Minibinder mutations against a DUF1667 domain-containing protein

The target, a DUF1667 domain-containing protein from Clostridia: MELICILCPRGCHLQAELRDGQVVVSGNSCPRGERYGQEELTHPVRTVTSSVYVANGKGKMLSVKTNRPVAKESIPMVLEALADLQVAAPIRVGDVILGDVAGTGADIVATRNVPIV

The starting minibinder, 68 residues long: GLEDFFKQFPSEEEGKDLFNIHLFRYKHLLKYYKSAKELKKDIKEELEQDYSKEMAQFLADAFYEELQ

Folding the sequences together gives this model.
């Protein structure tokens, strides 16, 4: 896992990996960078992609994603929030389909256009 | 095949996670289709936006088998 430390103006390029059940961080110039890398590796985040049903559209399926990464453990709740969600055409790329999905602070946004039928 | 799909990820676990995320959603979408075969058609068309036609076909077939 590669990341940039944001704790000071140096902006160290960090490498963080799990070895023998321990997080190993390198590239840091100070102990704070090491701690930062450990925390980022132990709190994994992911962008969630999925599909929702489109009523009255040329297609019945709309590709969507979270507009920012969410905690990996939140993914099941995000998927459940989307499970029976329906939207109506027309849809345009970037449209917010569901705000603050599953309380994550992320929005579900459309990744393709769906014209009205 | 699926092995080629998994090669695109840092690990096989990441590829399996993505596959299962889509499978979960497709299972919920099935109720809006007359058949899993009709859903498979839409799945393939969606995947062609991000994958080659060959890969999209393999993935659509794999999802179809799981929807049986």
């Amino acid at each position: 896992m590669e990341l940039i430390c944001i704790l000071c103006p140096r902006g160290c390029h960090l490498q963080a990996e799990l070895r023998d059940g321990q997080v190993v961080v390198s590239g840091n110039s100070c102990p704070r960078g090491e701690r930062y890398g450990q925390e980022e590796l132990t709190h994994p985040v992911r962008t969630v992609t999925s599909s929702v049903y489109v009523a009255n559209g040329k297609g019945k399926m709309l590709s969507v994603k979270t507009n920012r990464p969410v905690a990996k453990e939140s993914i099941p709740m995000v998927l459940e929030a989307l499970a029976d969600l329906q939207v109506a055409a027309p849809i345009r790329v970037g449209d917010v389909i569901l705000g603050d999905v599953a309380g994550t602070g992320a929005d579900i946004v459309a990744t393709r256009n769906v014209p009205i039928v | 095949g699926l092995e080629d799909f998994f090669k695109q990820f840092p690990s096989e676990e990441e590829g399996k996670d993505l596959f299962n995320i889509h499978l979960f959603r497709y299972k919920h979408l099935l109720k809006y289709y007359k058949s899993a075969k009709e859903l498979k058609k839409d799945i393939k068309e969606e995947l062609e936006q991000d994958y080659s036609k060959e890969m999209a076909q393999f993935l659509a077939d794999a999802f179809y088998e799981e929807l049986q």

The binder's second helix lies across a largely hydrophobic site formed by target strand residues V52, Y53 and M61 and helix residues I75, L79 and A83, with charged R46 and D84 at the edges. All structures and outcomes here are computed, so every effect on binding is a prediction rather than a measurement. Each mutant is compared with the baseline, the best design so far. Mutations always name binder residues.

1. What does L29K+E46S do to the starting design? It ranks lower, and the mutant cannot be placed reliably on the target. Binder L29, in the second helix, rested against target V52, Y53 and M61, while E46, in the third, hydrogen-bonded to target S51 and S63. Burying lysine's charge is probably costly, and serine may be too short to replace glutamate.

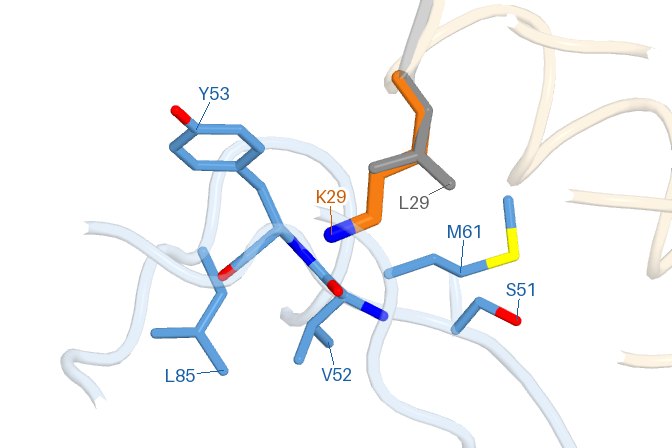
L29K, overlaid on the earlier design's pose near target V52, Y53 and M61, with the old side chain gray, the new one orange and target residues blue. Only one of the repeated predictions is pictured each time, with dashes for its possible hydrogen bonds; the discussion ignores those that don't recur across predictions.

2. How does the second helix take D17E+I21V? The rank is about the same, and the baseline stays. Binder D17 only grazed target K72, and glutamate finds no lasting partner. Valine at 21 keeps target L79 but loses I75, suggesting that a slightly smaller hydrophobic residue is tolerated.

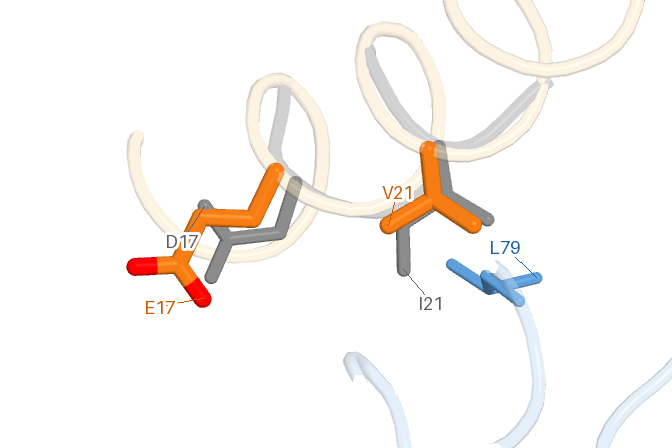
D17E+I21V near target L79, with the old binder overlaid on the new pose.

3. And L18Q+F24L, in the same helix? This mutant ranks far higher and becomes the baseline. Binder L18 hardly reached target T49, whereas glutamine hydrogen-bonds to the backbone of target T47. Leucine at 24 keeps target L79 and gives up A83. Binder E14 loses its salt bridge with target R46, but the P10–S11 loop gains contact with target L3, I4 and I6, including a backbone hydrogen bond. That wider footprint may explain the gain, though neither mutation can be credited alone.

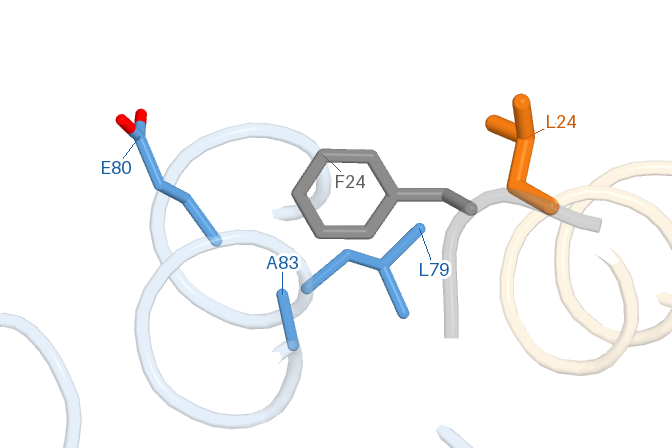
F24L beside target L79, E80 and A83.

4. Where does E14R+R25Y land? It ranks far lower. Arginine at 14 forms a salt bridge with target E40 but puts a positive charge beside target R46, a likely repulsion. Binder R25 hydrogen-bonded to target T49 and S51; tyrosine bonds to the backbone of S51 and Y53 instead. Binder L29 also loses target S51 and V52, perhaps displaced by the ring.

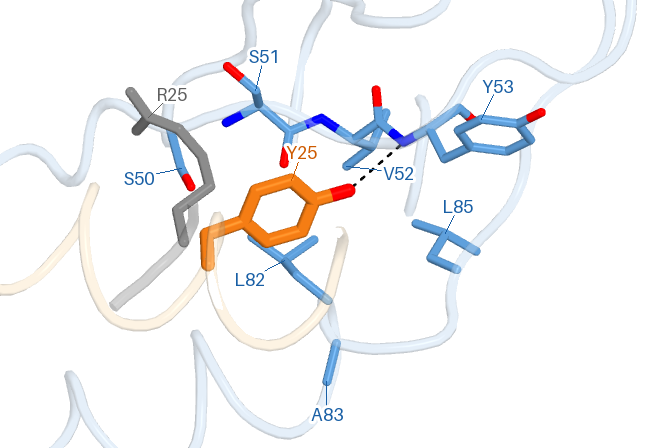
R25Y among target S50, S51, V52, Y53 and L82.

5. What about E14R+D17L? This also ranks far below the baseline. Binder R14 again reaches target E40 while sitting close to R46. Binder D17 had salt bridges with target R46 and K72, but leucine merely brushes I75, and the P10–S11 loop loses its hold. Removing both acids from this basic patch is the likely problem.

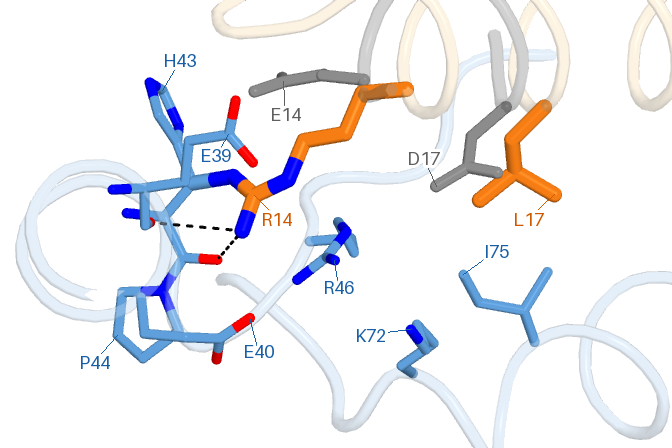
E14R+D17L with target E40, R46, K72 and I75.

6. Does F58Y, in the fourth helix, matter? It ranks lower, although neither ring makes lasting contact with the target. Elsewhere, binder E14 gains salt bridges with target R46 and K72, while D17 loses its own with R46. The contacts do not explain the drop; the added hydroxyl might disturb the binder's own packing.

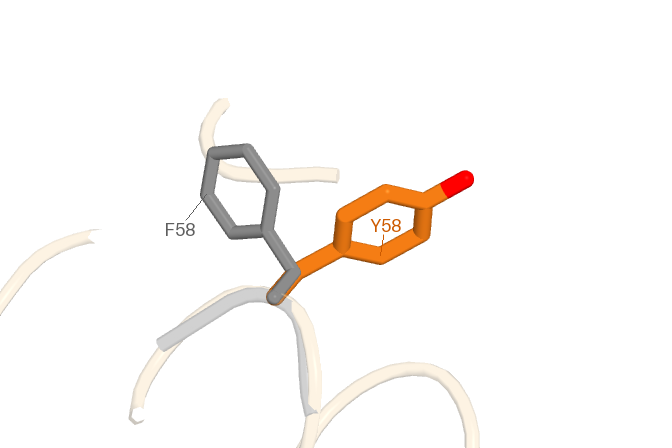
F58Y, with the old binder overlaid on the new pose and no target residue near enough to draw.

7. How does P10W+L29V fare? It ranks far lower, with no dependable binding pose. Binder P10 lay against target I6 and made a backbone hydrogen bond with I4, while L29 touched target S51, V52, Y53 and M61. Tryptophan may reshape the loop, and valine is shorter and less suited to a helix than leucine. Either could be responsible.

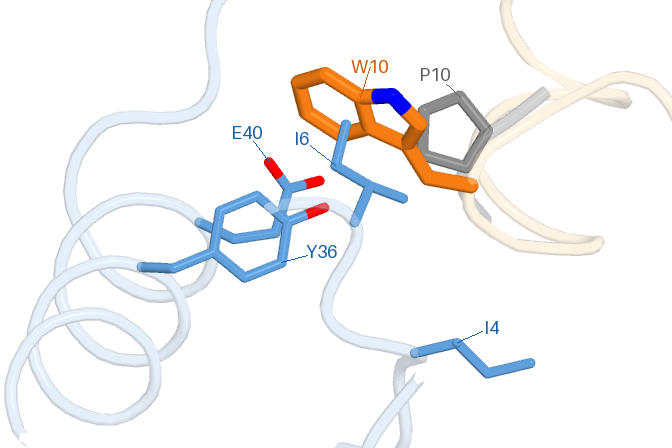
P10W near target I4, I6, Y36 and E40.

8. What follows from E3L+L39F? The mutant ranks higher, and both mutations are carried forward. Position 3, in the first helix, stays clear of the target. In the third helix, binder L39 scarcely met target M61, whereas phenylalanine settles against it. Aromatic rings pair well with methionine, making this the likelier cause, though it is not tested alone. Binder E14 also gains salt bridges with target R46 and K72, as D17 loses its link to R46.

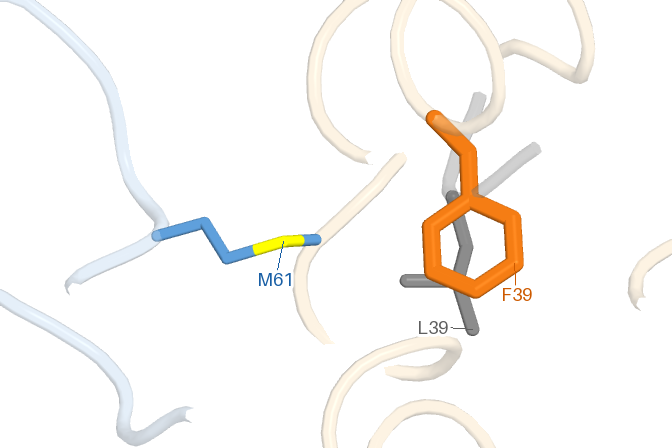
L39F next to target M61.

9. Does L24H+E46Q shift the ranking? Not appreciably, so it is not kept. Histidine at 24 leans on target L79 as leucine did. Glutamine at 46 retains the hydrogen bond to target S51 and contact with M61 and S63, but loses the bond to the S63 backbone. A long polar side chain seems adequate here, even without a charge.

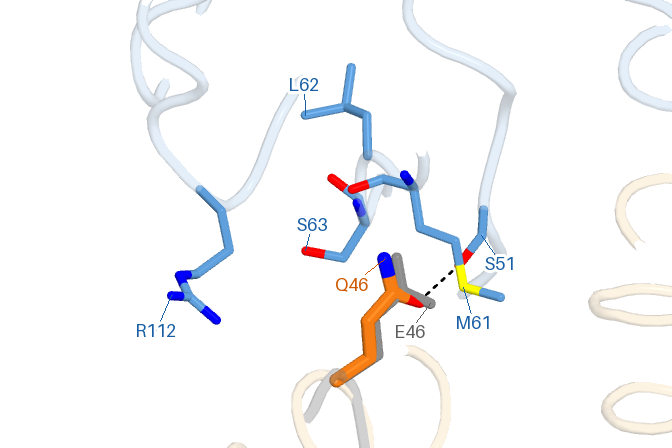
E46Q with target S51, M61, S63 and R112.

10. What happens with L24D+Y32V? The design ranks lower. Aspartate at 24 still touches target L79, but a charge is a poor partner for leucine. Valine at 32, at the end of the second helix, keeps target Y53 and the backbone bond to K60, yet loses tyrosine's packing and hydrogen bond with target Q86. Both changes plausibly contribute.

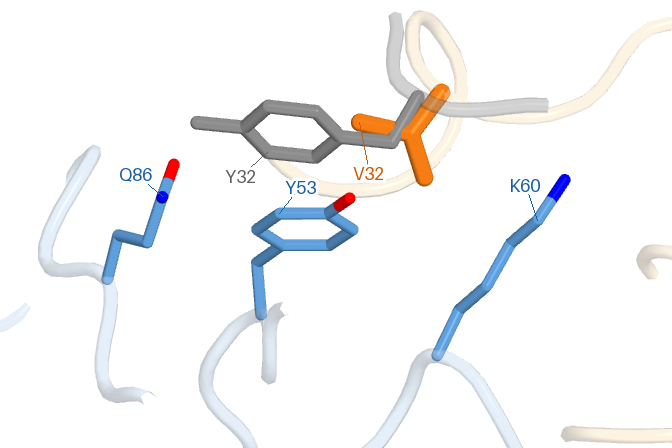
Y32V with target Y53, K60 and Q86.

11. How does I21Y+Y33F compare? It ranks far lower. Tyrosine at 21 gives up isoleucine's hydrophobic contact with target I75 and L79 for a hydrogen bond to the T49 backbone, and binder E14 and D17 lose salt bridges. Phenylalanine at 33, in the loop after the second helix, still meets target K60 and M61. The visible damage points to position 21, but the missing hydroxyl at 33 may also count.

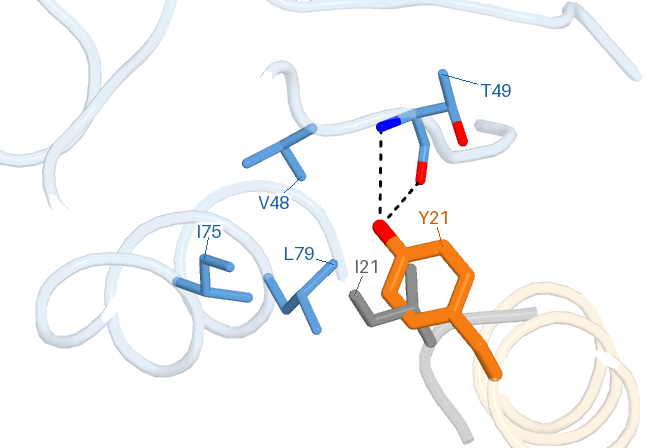
I21Y among target V48, T49, I75 and L79.

12. What does H28N do on its own? It ranks higher and is the new baseline. Both side chains sit against target A83. Binder R25 gains a hydrogen bond to the backbone of target S50, while I21 loses target I75. The smaller asparagine may let the second helix seat better, though the contacts give no clear reason.

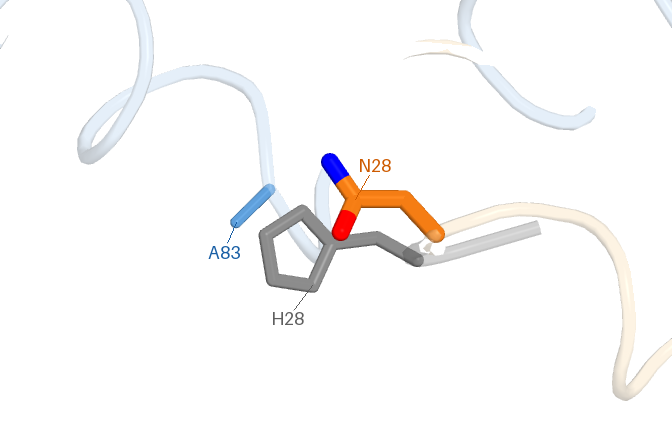
H28N beside target A83.

13. Where does P10L+Y33F leave the design? Far lower in rank. Leucine at 10 loses proline's contact with target I6 and the backbone bond to I4, while F33 again keeps target K60 and M61. Proline's rigid ring may hold the loop in position for that bond. However, Y33F appears only in mutants that fall sharply, so it remains a suspect.

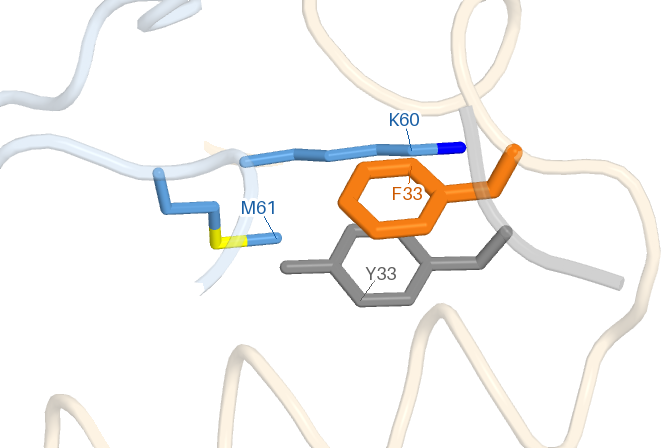
Y33F with target K60 and M61.

14. What is the effect of Q8T+N28S? This mutant ranks lower. Binder Q8, in the first helix, just skimmed target I6, and threonine has no stable contact. Serine at 28 stays against target A83 and adds a hydrogen bond to its backbone. The contacts do not account for the decline, but they show that an extra hydrogen bond need not lift a design.

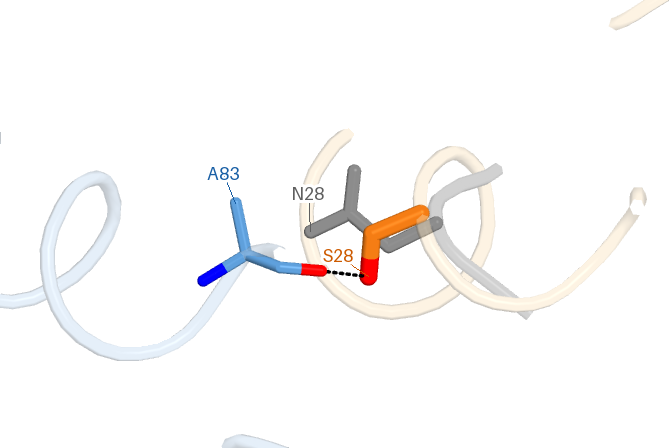
N28S beside target A83.

15. How does the third helix respond to E38W? The rank is essentially unchanged, and the baseline stands. Binder E38 formed a salt bridge with target K60, whereas tryptophan makes no persistent contact. The bridge apparently contributes little, as is common for charge pairs exposed to water.

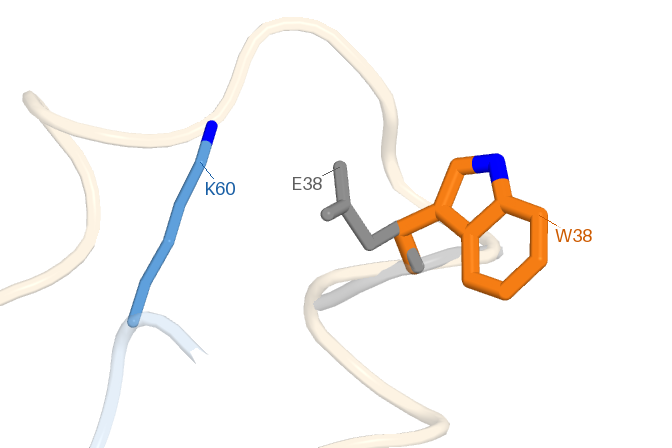
E38W near target K60.

16. What comes of L29V+Y33V? It ranks far lower. Valine at 29 retains only target M61, losing S51, V52 and Y53, and valine at 33 no longer holds target K60 or M61. Binder I21 also slips off target L79. The shorter side chains probably leave this hydrophobic patch underfilled, consistent with the earlier drop involving L29V.

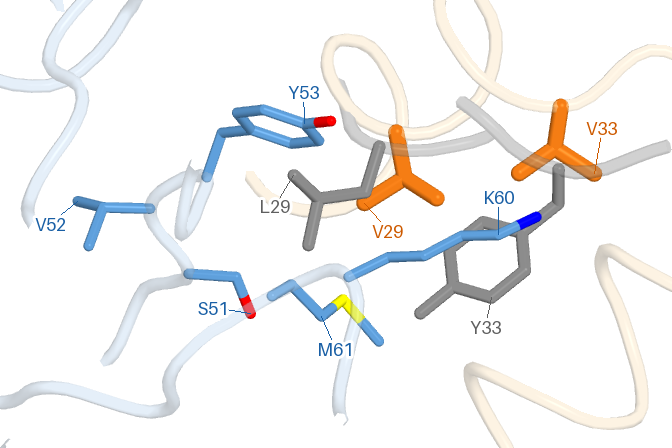
L29V+Y33V with target S51, V52, Y53, K60 and M61.

17. How does Q18E+R25T turn out? It ranks higher, and both mutations are kept. Binder Q18 no longer had a regular partner, and glutamate only grazes target T47. Threonine at 25 lies against target S50 and S51 as arginine did and hydrogen-bonds to S50, though the bond to S51 goes. Binder S11 and E13 gain target L3 and M1, while E14 loses its salt bridges. A compact polar residue may suit these serines, but the pair shares the credit.

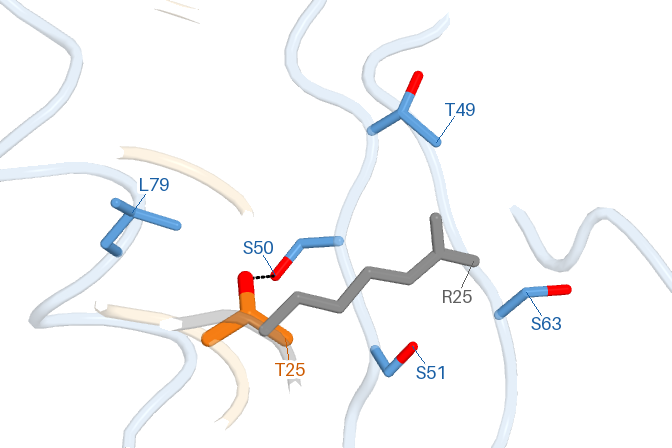
R25T among target T49, S50, S51, S63 and L79.

That mutant is the best design overall. It carries E3L+L18E+F24L+R25T+H28N+L39F relative to the start, ranks far higher, and has a confidently predicted interface.

Its sequence: GLLDFFKQFPSEEEGKDEFNIHLLTYKNLLKYYKSAKEFKKDIKEELEQDYSKEMAQFLADAFYEELQ

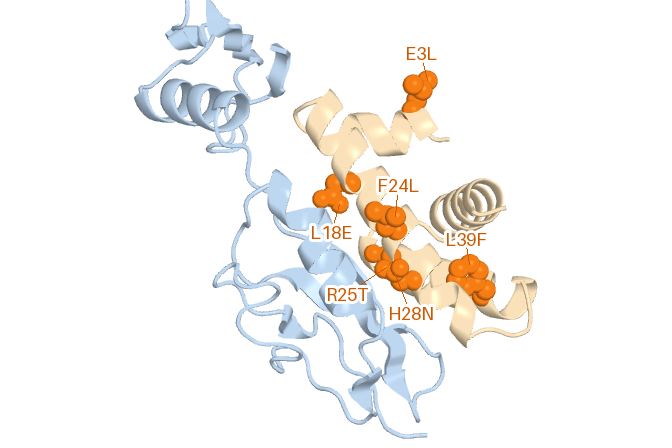
The final complex, with the target pale blue, the binder pale orange and side chains that differ from the start as orange spheres.

What does this target want from a binder? The predictions favor a well-filled hydrophobic center: binder L29 against target V52, Y53 and M61, with Y33 and F39 also around M61 and Y32 reaching target Y53 and Q86. Target I75 and L79 suit an aliphatic residue at binder position 21, and L79 accepts leucine or histidine at 24. Compact polar residues do well at 25 and 28, namely threonine by target S50 and asparagine by A83.

Toward the edges, the predictions favor proline at binder position 10 against target I4 and I6, acids at 14 and 17 near target R46 and K72, and a long polar residue at 46 by target S63. They disfavor shortening or charging L29, shrinking Y32, altering Y33, and placing arginine at 14, tyrosine at 21 or 25, or aspartate at 24. These warnings come from paired mutations, so the blame on any one position is an inference.